Scientist: What is the target?

Colleague: It is 3-oxoacyl-[acyl-carrier protein] reductase from Pseudomonadota, an enzyme of fatty acid synthesis. The site combines flexible-looking, glycine-containing loops with a methionine-bearing helical stretch. All structures and binding outcomes here are computed by a model, not measured.

Scientist: The target sequence is MRFSDKIILVVGGNSGIGLASAQAFAAEGAIVRLTGRDQATIDAAVAAIPGAKGYRADIADLDAMDAVIADIAAQDGRIDTLFVNAGVGGFASFRDLTPDDWDHVDGVNLRGCIFTIQKALKLMSRGGSIVATGSIGGHAFVPGNTAYAAAKGGLYAAMKVIAGELVGEGIRVNMVSPGPIETPLLHRNPGMSEADVEAMREVMINAVPMKRMGRAEEVARAVLFLASDEASFITAANLFVDGGTLELG

The starting minibinder, with 69 residues, is MQELIKQILEILRKATNTEDPNLREKFRSVAYTLYSFVYGDYDDDDDEYIEKNLERMLDYLKEEFEKSQ

Folding the sequences together gives this model.
């Protein structure tokens, strides 16, 4: 058990990659704290993870995140690992991109992530680790992706600086950058037919060199590795879990 | 929302069969963004925001498909 009695905060831990990671941490002995924006999926995640506690908090709301950190301080006294997996998409041709579109994506994908790391550091010490979810979209051309690419690219650049400042404190900082990852569709779009789901999967698979979608559990394994003492000589790294999509696609 | 997604998928599937490599690349790239909104891999946004972005995506795809004809 790589995480026995470790206090682990998973931001965006209520669905998808975050939930898979929260479950995997708990299966390896971790005490999981998770946040999300949707109370129903938070409740479901907490019910599925013995001893977990969930918080309804938007990472873009810095006061809400202060409250999360304060409660963890009172209850647990420390954070051993932080996994920042919050994010939102956005699509606007550059000519149509508005400052509000930009602020929405930036507030979650960059600003919120950065200041959540800063707040969590108050409870972190030597032996701690931070993992953030990047994206292949921060490294490749995608139409309509200006705000998203800027946020994810900026997050990667910022994480290297943060890693450098924290290395003398014994805290490692890394990024996992997923490609196309299959998640349960029913919680998001319950009215989509199985035919529509399969059509979407076909389009996605065509873009992936390994010719399949990844699973949330496959990303979670990378997250756990980077968070663990097995990655003791790894910091400021960005690990792509994308079936070759970015470099070979 | 479902109707927007179906229309986007119809156009993306047409690009799978195209001989125009530029159209294939643009549409392949948009498929990844569509996935993020539909599969919910990131935290949920409200439906109004999602529909706004899906409408923009559909408009982009229609325009690019017509240019390629």
């Amino acid at each position: 058990m790589r995480f026995s009695d470790k206090i682990i905060l998973v931001v965006g831990g209520n669905s998808g990659i975050g939930l898979a990671s929260a479950q995997a941490f708990a299966a390896e002995g971790a005490i999981v704290r998770l946040t999300g924006r949707d109370q129903a999926t938070i409740d479901a995640a907490v019910a599925a993870i013995p001893g977990a506690k969930g918080y309804r908090a938007d990472i873009a709301d810095l006061d809400a995140m202060d409250a999360v950190i304060a409660d963890i301080a009172a209850q647990d006294g420390r954070i051993d690992t932080l996994f920042v997996n919050a994010g939102v998409g956005g699509f606007a041709s550059f000519r149509d991109l508005t400052p509000d579109d930009w602020d929405h994506v930036d507030g979650v994908n960059l600003r919120g992530c950065i200041f959540t790391i800063q707040k969590a550091l108050k409870l972190m010490s030597r032996g701690g680790s931070i993992v953030a979810t990047g994206s292949i979209g921060g490294h490749a051309f995608v139409p309509g992706n200006t705000a998203y690419a800027a946020a994810k690219g900026g997050l990667y650049a910022a994480m290297k600086v943060i890693a450098g400042e924290l290395v003398g404190e014994g805290i490692r900082v890394n990024m996992v950058s997923p490609g196309p990852i299959e998640t349960p569709l029913l919680h998001r779009n319950p009215g989509m037919s199985e035919a529509d789901v399969e059509a979407m999967r076909e389009v996605m698979i065509n873009a992936v060199p390994m010719k399949r979608m990844g699973r949330a559990e496959e990303v979670a394994r990378a997250v756990l590795f980077l968070a663990s003492d097995e990655a003791s000589f790894i910091t400021a790294a960005n690990l792509f879990v994308d079936g070759g999509t970015l470099e070979l696609g | 929302m479902q109707e927007l997604i179906k229309q986007i998928l119809e156009i993306l599937r047409k690009a799978t069969n195209t001989e125009d490599p530029n159209l294939r690349e643009k549409f392949r790239s948009v498929a990844y963004t569509l996935y993020s909104f539909v599969y919910g891999d990131y935290d949920d946004d409200d439906d109004e925001y999602i529909e706004k972005n899906l409408e923009r995506m559909l408009d982009y795809l229609k325009e690019e498909f017509e240019k390629s004809q």

How do they meet?

Colleague: Binder helix 1 lies against the target around M200 and V203. Helix 2 reaches P143, I181 and M204, the following loop approaches G87 and R188, and helix 3 covers F91. Residues numbered above 69 are the target's, and lower numbers are the binder's unless I say otherwise. Each step is compared with the parent, the best design so far.

Scientist: What happens with L12I+Y60D?

Colleague: It scores below the parent. Isoleucine keeps the V203 contact in helix 1, but aspartate in helix 3 touches only F91, where tyrosine also covers P143. A small charged group probably suits that nonpolar patch poorly.

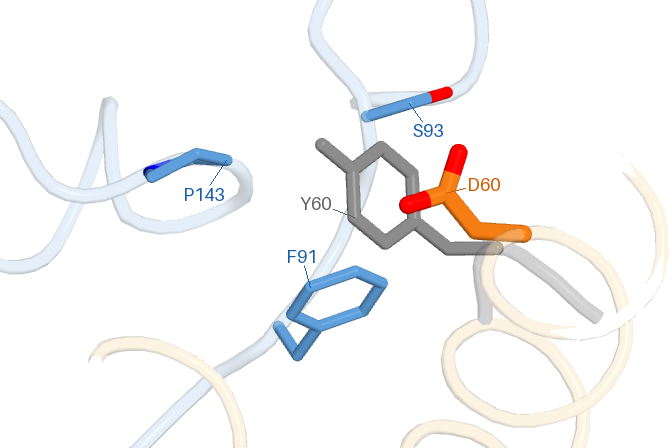
Y60D near target F91 and P143, with the old side chain gray, the new one orange and target residues blue. Throughout, dashed lines are the polar contacts of just the one model drawn; only those that persist from model to model count as bonds in the text.

Scientist: And K26R+R56K?

Colleague: The pair scores level with the parent. R26 in helix 2 settles against P143. K56 in helix 3 preserves the packing on F91 and A92 and the salt bridge to D101, so either positive side chain seems to serve.

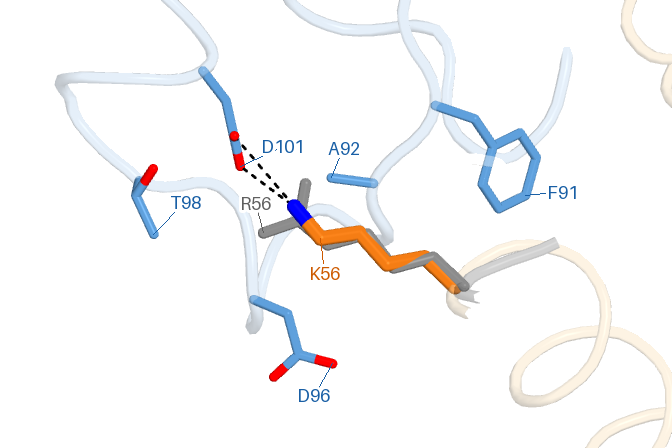
R56K beside target F91, A92 and D101.

Scientist: How does Y35L+Y60A fare?

Colleague: It falls below the parent. Leucine in helix 2 keeps M204 but gives up I181, M213 and hydrogen bonds to the backbone of I181 through T183. Alanine at 60 loses P143, as aspartate does. Either replacement could be responsible.

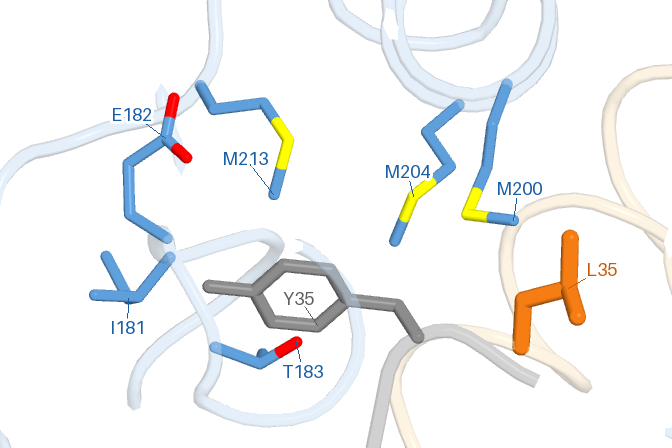
Y35L near target I181, M204 and M213.

Scientist: What about V30I+Y35K?

Colleague: The score holds steady. I30 still rests on F91 and P143. Lysine's long chain retains the packing on I181, M204 and M213, plus one backbone hydrogen bond, so position 35 apparently needs no ring.

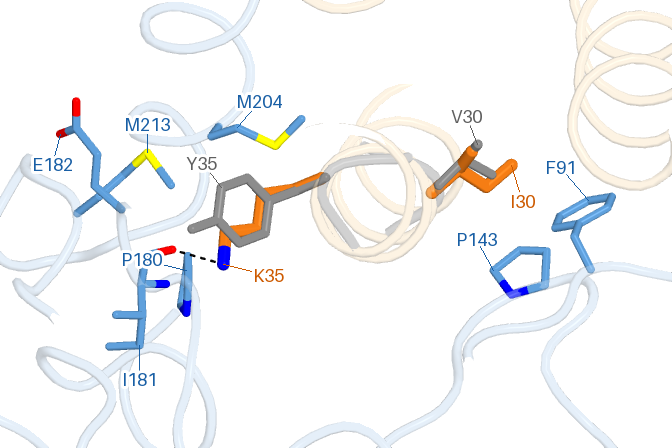
Y35K and V30I with target F91, P143, I181, M204 and M213.

Scientist: Suppose we take K26R+Y42K.

Colleague: That ties with the parent. R26 again meets P143. In the binder loop, lysine trades the tyrosine's packing on A86 and G87 and its hydrogen bond to Y148 for contact with H187. New contacts from neighboring D41 may compensate.

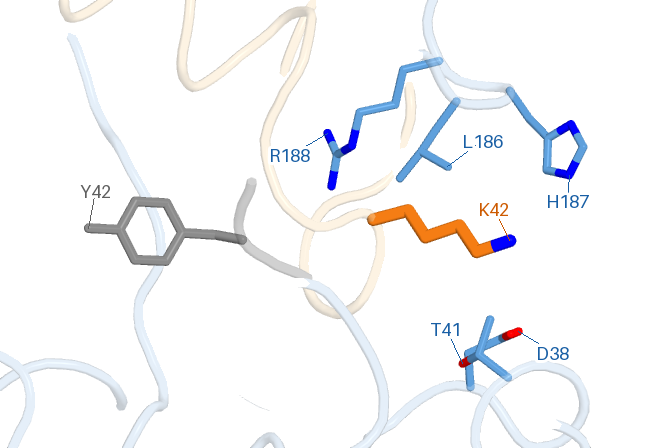
Y42K near target H187 and R188, with the old binder laid onto the new pose.

Scientist: What does F37E+K52R do?

Colleague: It scores about the same. Glutamate in helix 2 keeps G89 and swaps packing on G90 for a hydrogen bond to its backbone, while R52 maintains the D101 salt bridge. Exposed glycine backbone can plausibly accept either a ring or a polar partner.

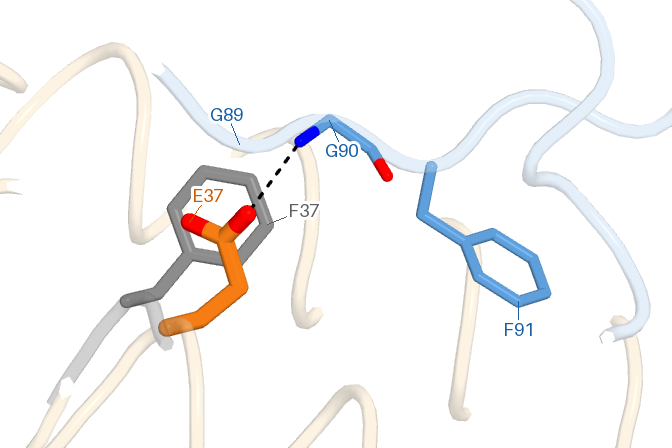
F37E against target G89 and G90.

Scientist: And R13K+D43E?

Colleague: There is no real change in score. K13 in helix 1 leans on A199, and the backbone of loop residue E43 bonds to R188. Both replacements conserve charge, and small losses elsewhere may offset the gains.

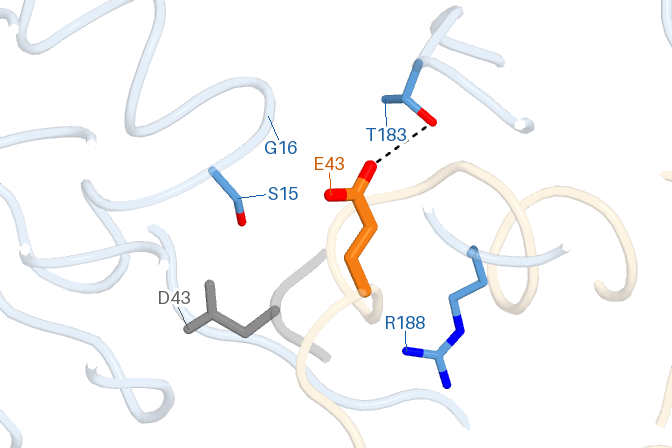
D43E near target T183 and R188, with the old binder laid onto the new pose.

Scientist: Where does S29G+Y39F land?

Colleague: Above the parent, so both replacements carry forward. In helix 2, glycine largely withdraws from V142 and P143. F39 keeps its backbone bond to T183 and its packing on L185 and M200, and adds V197. Shedding a hydroxyl may suit those greasy neighbors, though neither replacement is tested alone.

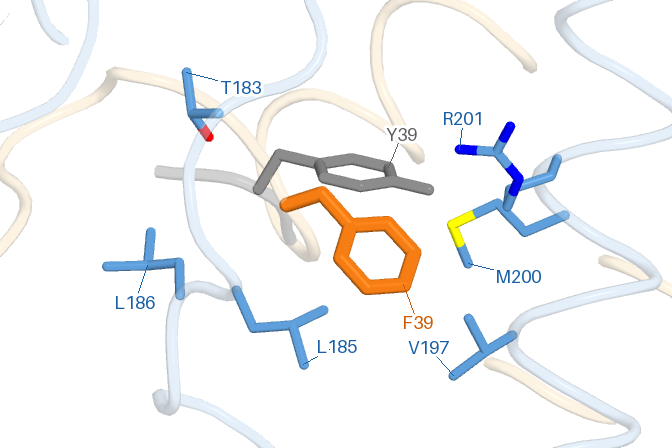
Y39F among target T183, L185, V197 and M200.

Scientist: What about D44E+R56F?

Colleague: It scores far below the parent. Loop residue 44 exchanges packing on V88 for a hydrogen bond to H104. F56 adds S93 and G144 but cannot pair with D101. Since lysine keeps that salt bridge and is tolerated, the lost charge is a likely culprit.

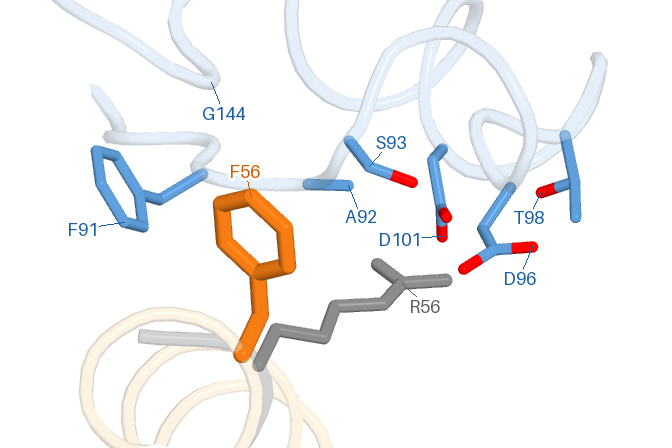
R56F beside target F91, S93, D101 and G144.

Scientist: How about L34F+D41Q?

Colleague: This scores above the parent and takes its place. F34 in helix 2 sits on M200, as leucine does, and aromatic rings often pair well with methionine. Q41 abandons aspartate's hydrogen bonds to N85 and the backbone of target I17. The contacts don't readily explain the gain.

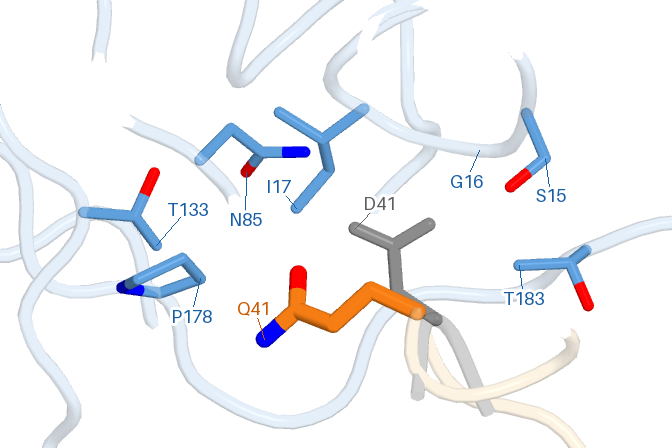
D41Q near target G16, I17, N85 and P178.

Scientist: Then Y35S+Q41D?

Colleague: It comes out even with the parent. Serine keeps M204 and loses M213, while aspartate regains target G16 and I17. So a large residue at 35 looks dispensable here, which shifts suspicion for the Y35L+Y60A drop toward position 60.

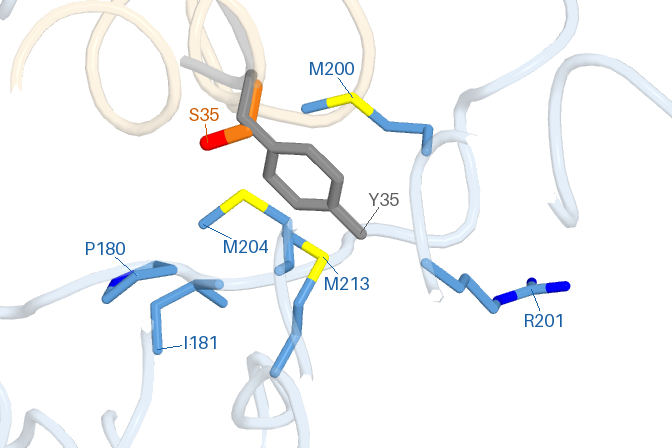
Y35S near target M204 and M213.

Scientist: What comes of Q41L+M57G?

Colleague: The score drops far below the parent's. Leucine only grazes I181 and T183 and has no side-chain hydrogen bonds to offer. Glycine removes most of the packing between position 57 and F91, and may also loosen helix 3.

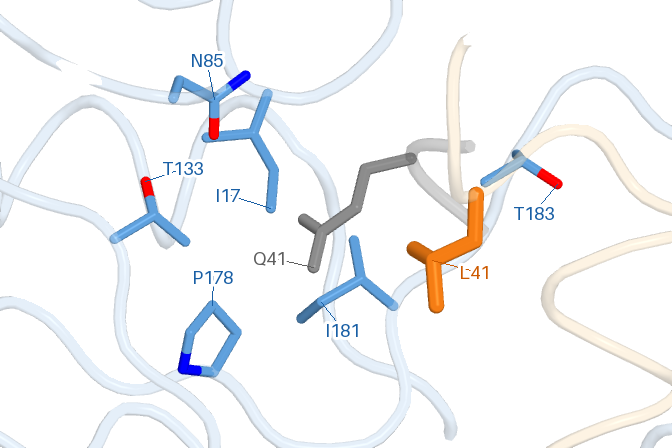
Q41L near target I181 and T183.

Scientist: And R28Y+Y42V?

Colleague: That also lands far below the parent, and the binder adopts a different pose. Position 28 in helix 2 leaves A207 and G249 for P190. V42 keeps V88 and Y148 but exchanges G89 for G87. With the pose altered, blame is hard to assign.

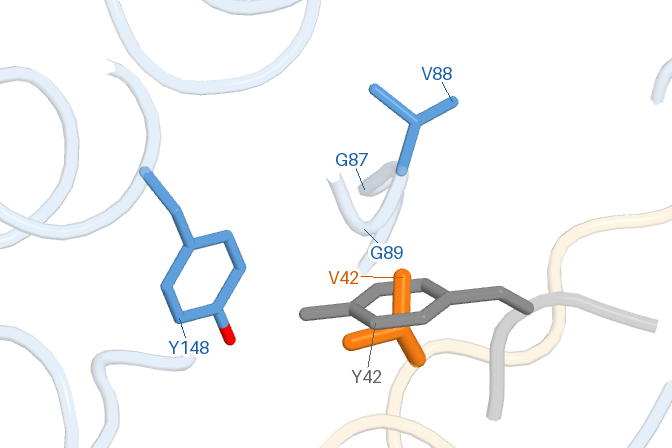
Y42V beside target G87, V88 and Y148.

Scientist: What does E25R+R28S give?

Colleague: A score above the parent's, and both replacements are kept. R25 packs on F141, as glutamate does, while S28 lets go of G249 and scarcely reaches A207. Arginine may suit the aromatic ring better, or serine may relieve crowding, but the contacts don't decide it.

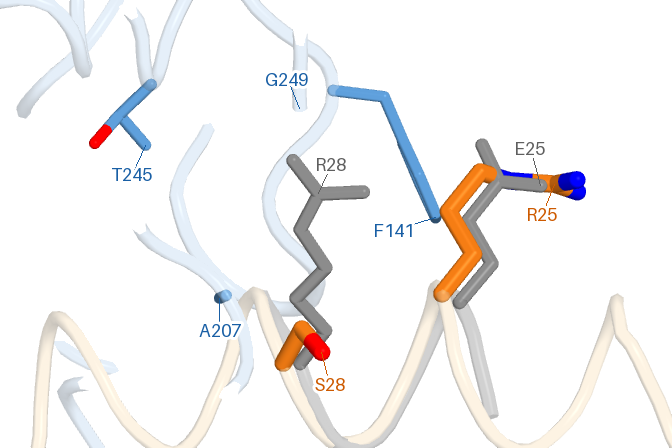
R28S and E25R near target F141, A207 and G249.

Scientist: How does S36L+M57I compare?

Colleague: It scores below the parent. I57 still packs on F91. Leucine reaches Y148 from a helix 2 position with no steady contact before, while Y32 loses M204 and Q41 loses its bond to I181. The added bulk may displace its neighbors.

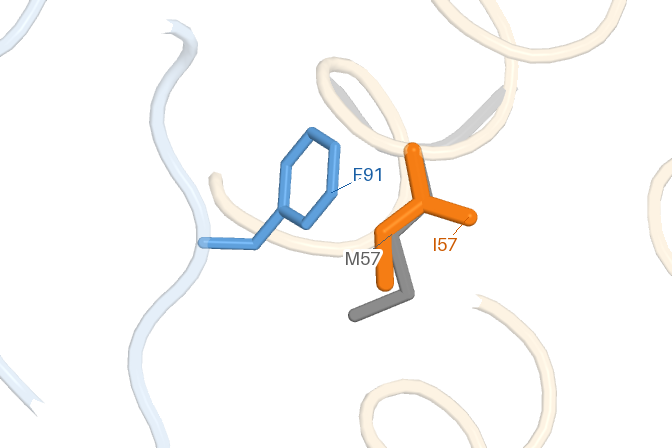
M57I against target F91.

Scientist: And S28Y+M57I?

Colleague: This one matches the parent. Y28 spreads over V203, N206 and A207 without evident benefit, and I57 holds F91. Isoleucine seems acceptable, which points toward S36L in the previous step. Tyrosine at 28 is not always disruptive, either.

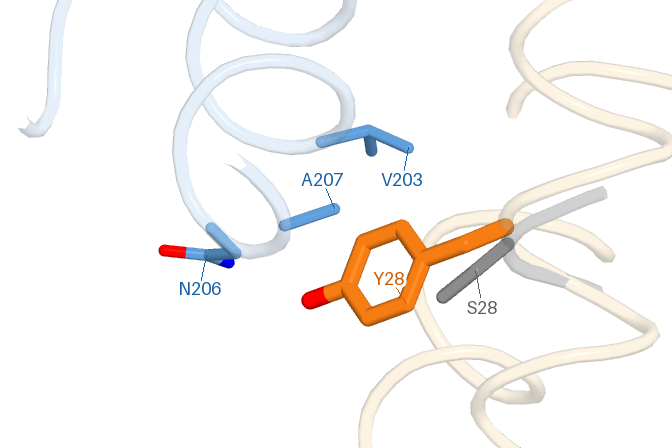
S28Y along target V203, N206 and A207.

Scientist: What about Y32W+V38I?

Colleague: The score barely moves. In helix 2, tryptophan retains I136, G179, P180 and M204, adding V142 but losing the hydrogen bond to S135. I38 shifts from M200 to N189. The pocket around 32 appears to take either ring.

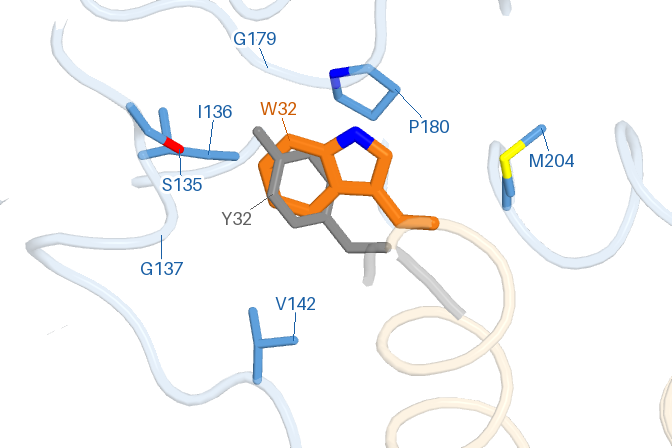
Y32W among target S135, I136, V142, P180 and M204.

Scientist: And Y42T+Y49W?

Colleague: It scores below the parent. Threonine forfeits V88, G89 and Y148, leaving a backbone bond to R188, and Q41 loses its bonds to G179 and I181. W49 in helix 3 keeps H104 and the G89 hydrogen bond, and adds D101 and V105. The loop may have lost support, although lysine at 42 is tolerated in an earlier parent.

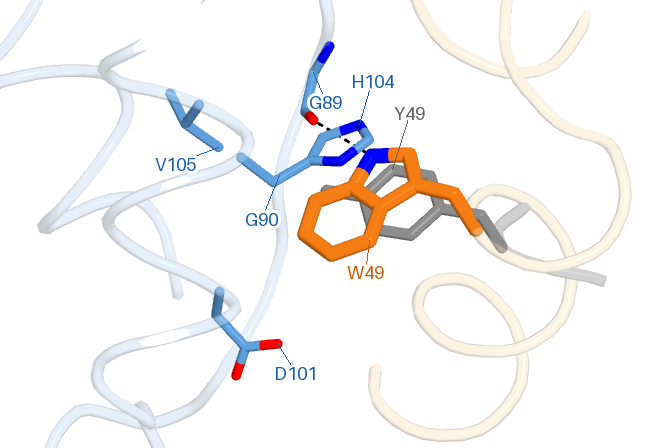
Y49W near target G89, D101, H104 and V105.

Scientist: Which design is best overall?

Colleague: The one carrying E25R+R28S+S29G+L34F+Y39F+D41Q. It scores far above the start, with a confidently predicted interface.

Its sequence is MQELIKQILEILRKATNTEDPNLRRKFSGVAYTFYSFVFGQYDDDDDEYIEKNLERMLDYLKEEFEKSQ

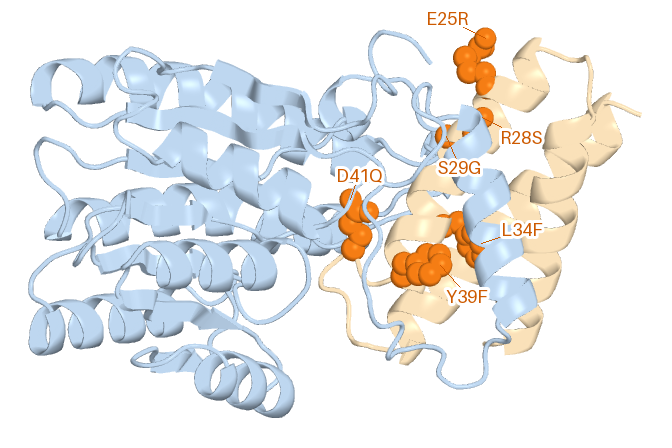
The final complex, with the target pale blue, the binder pale orange and side chains that differ from the start as orange spheres.

Scientist: So what does this target want from a binder?

Colleague: The predictions favor nonpolar cover for F91 and P143, with tyrosine at 60, valine or isoleucine at 30, and methionine or isoleucine at 57. They favor a positive residue at 56 facing D101, an aromatic at 32 against I136 and P180, and phenylalanines at 34 and 39 around M200. The best design also has arginine at 25, small residues at 28 and 29, polar glutamine at 41 and tyrosine at 42, while 35 and 37 look permissive.

They disfavor shrinking 60, glycine at 57, losing the charge at 56, bulk at 36, leucine at 41 and short branched residues at 42. Every replacement comes paired with another, so these preferences are inferences, and extra contacts alone do not guarantee stronger predicted binding.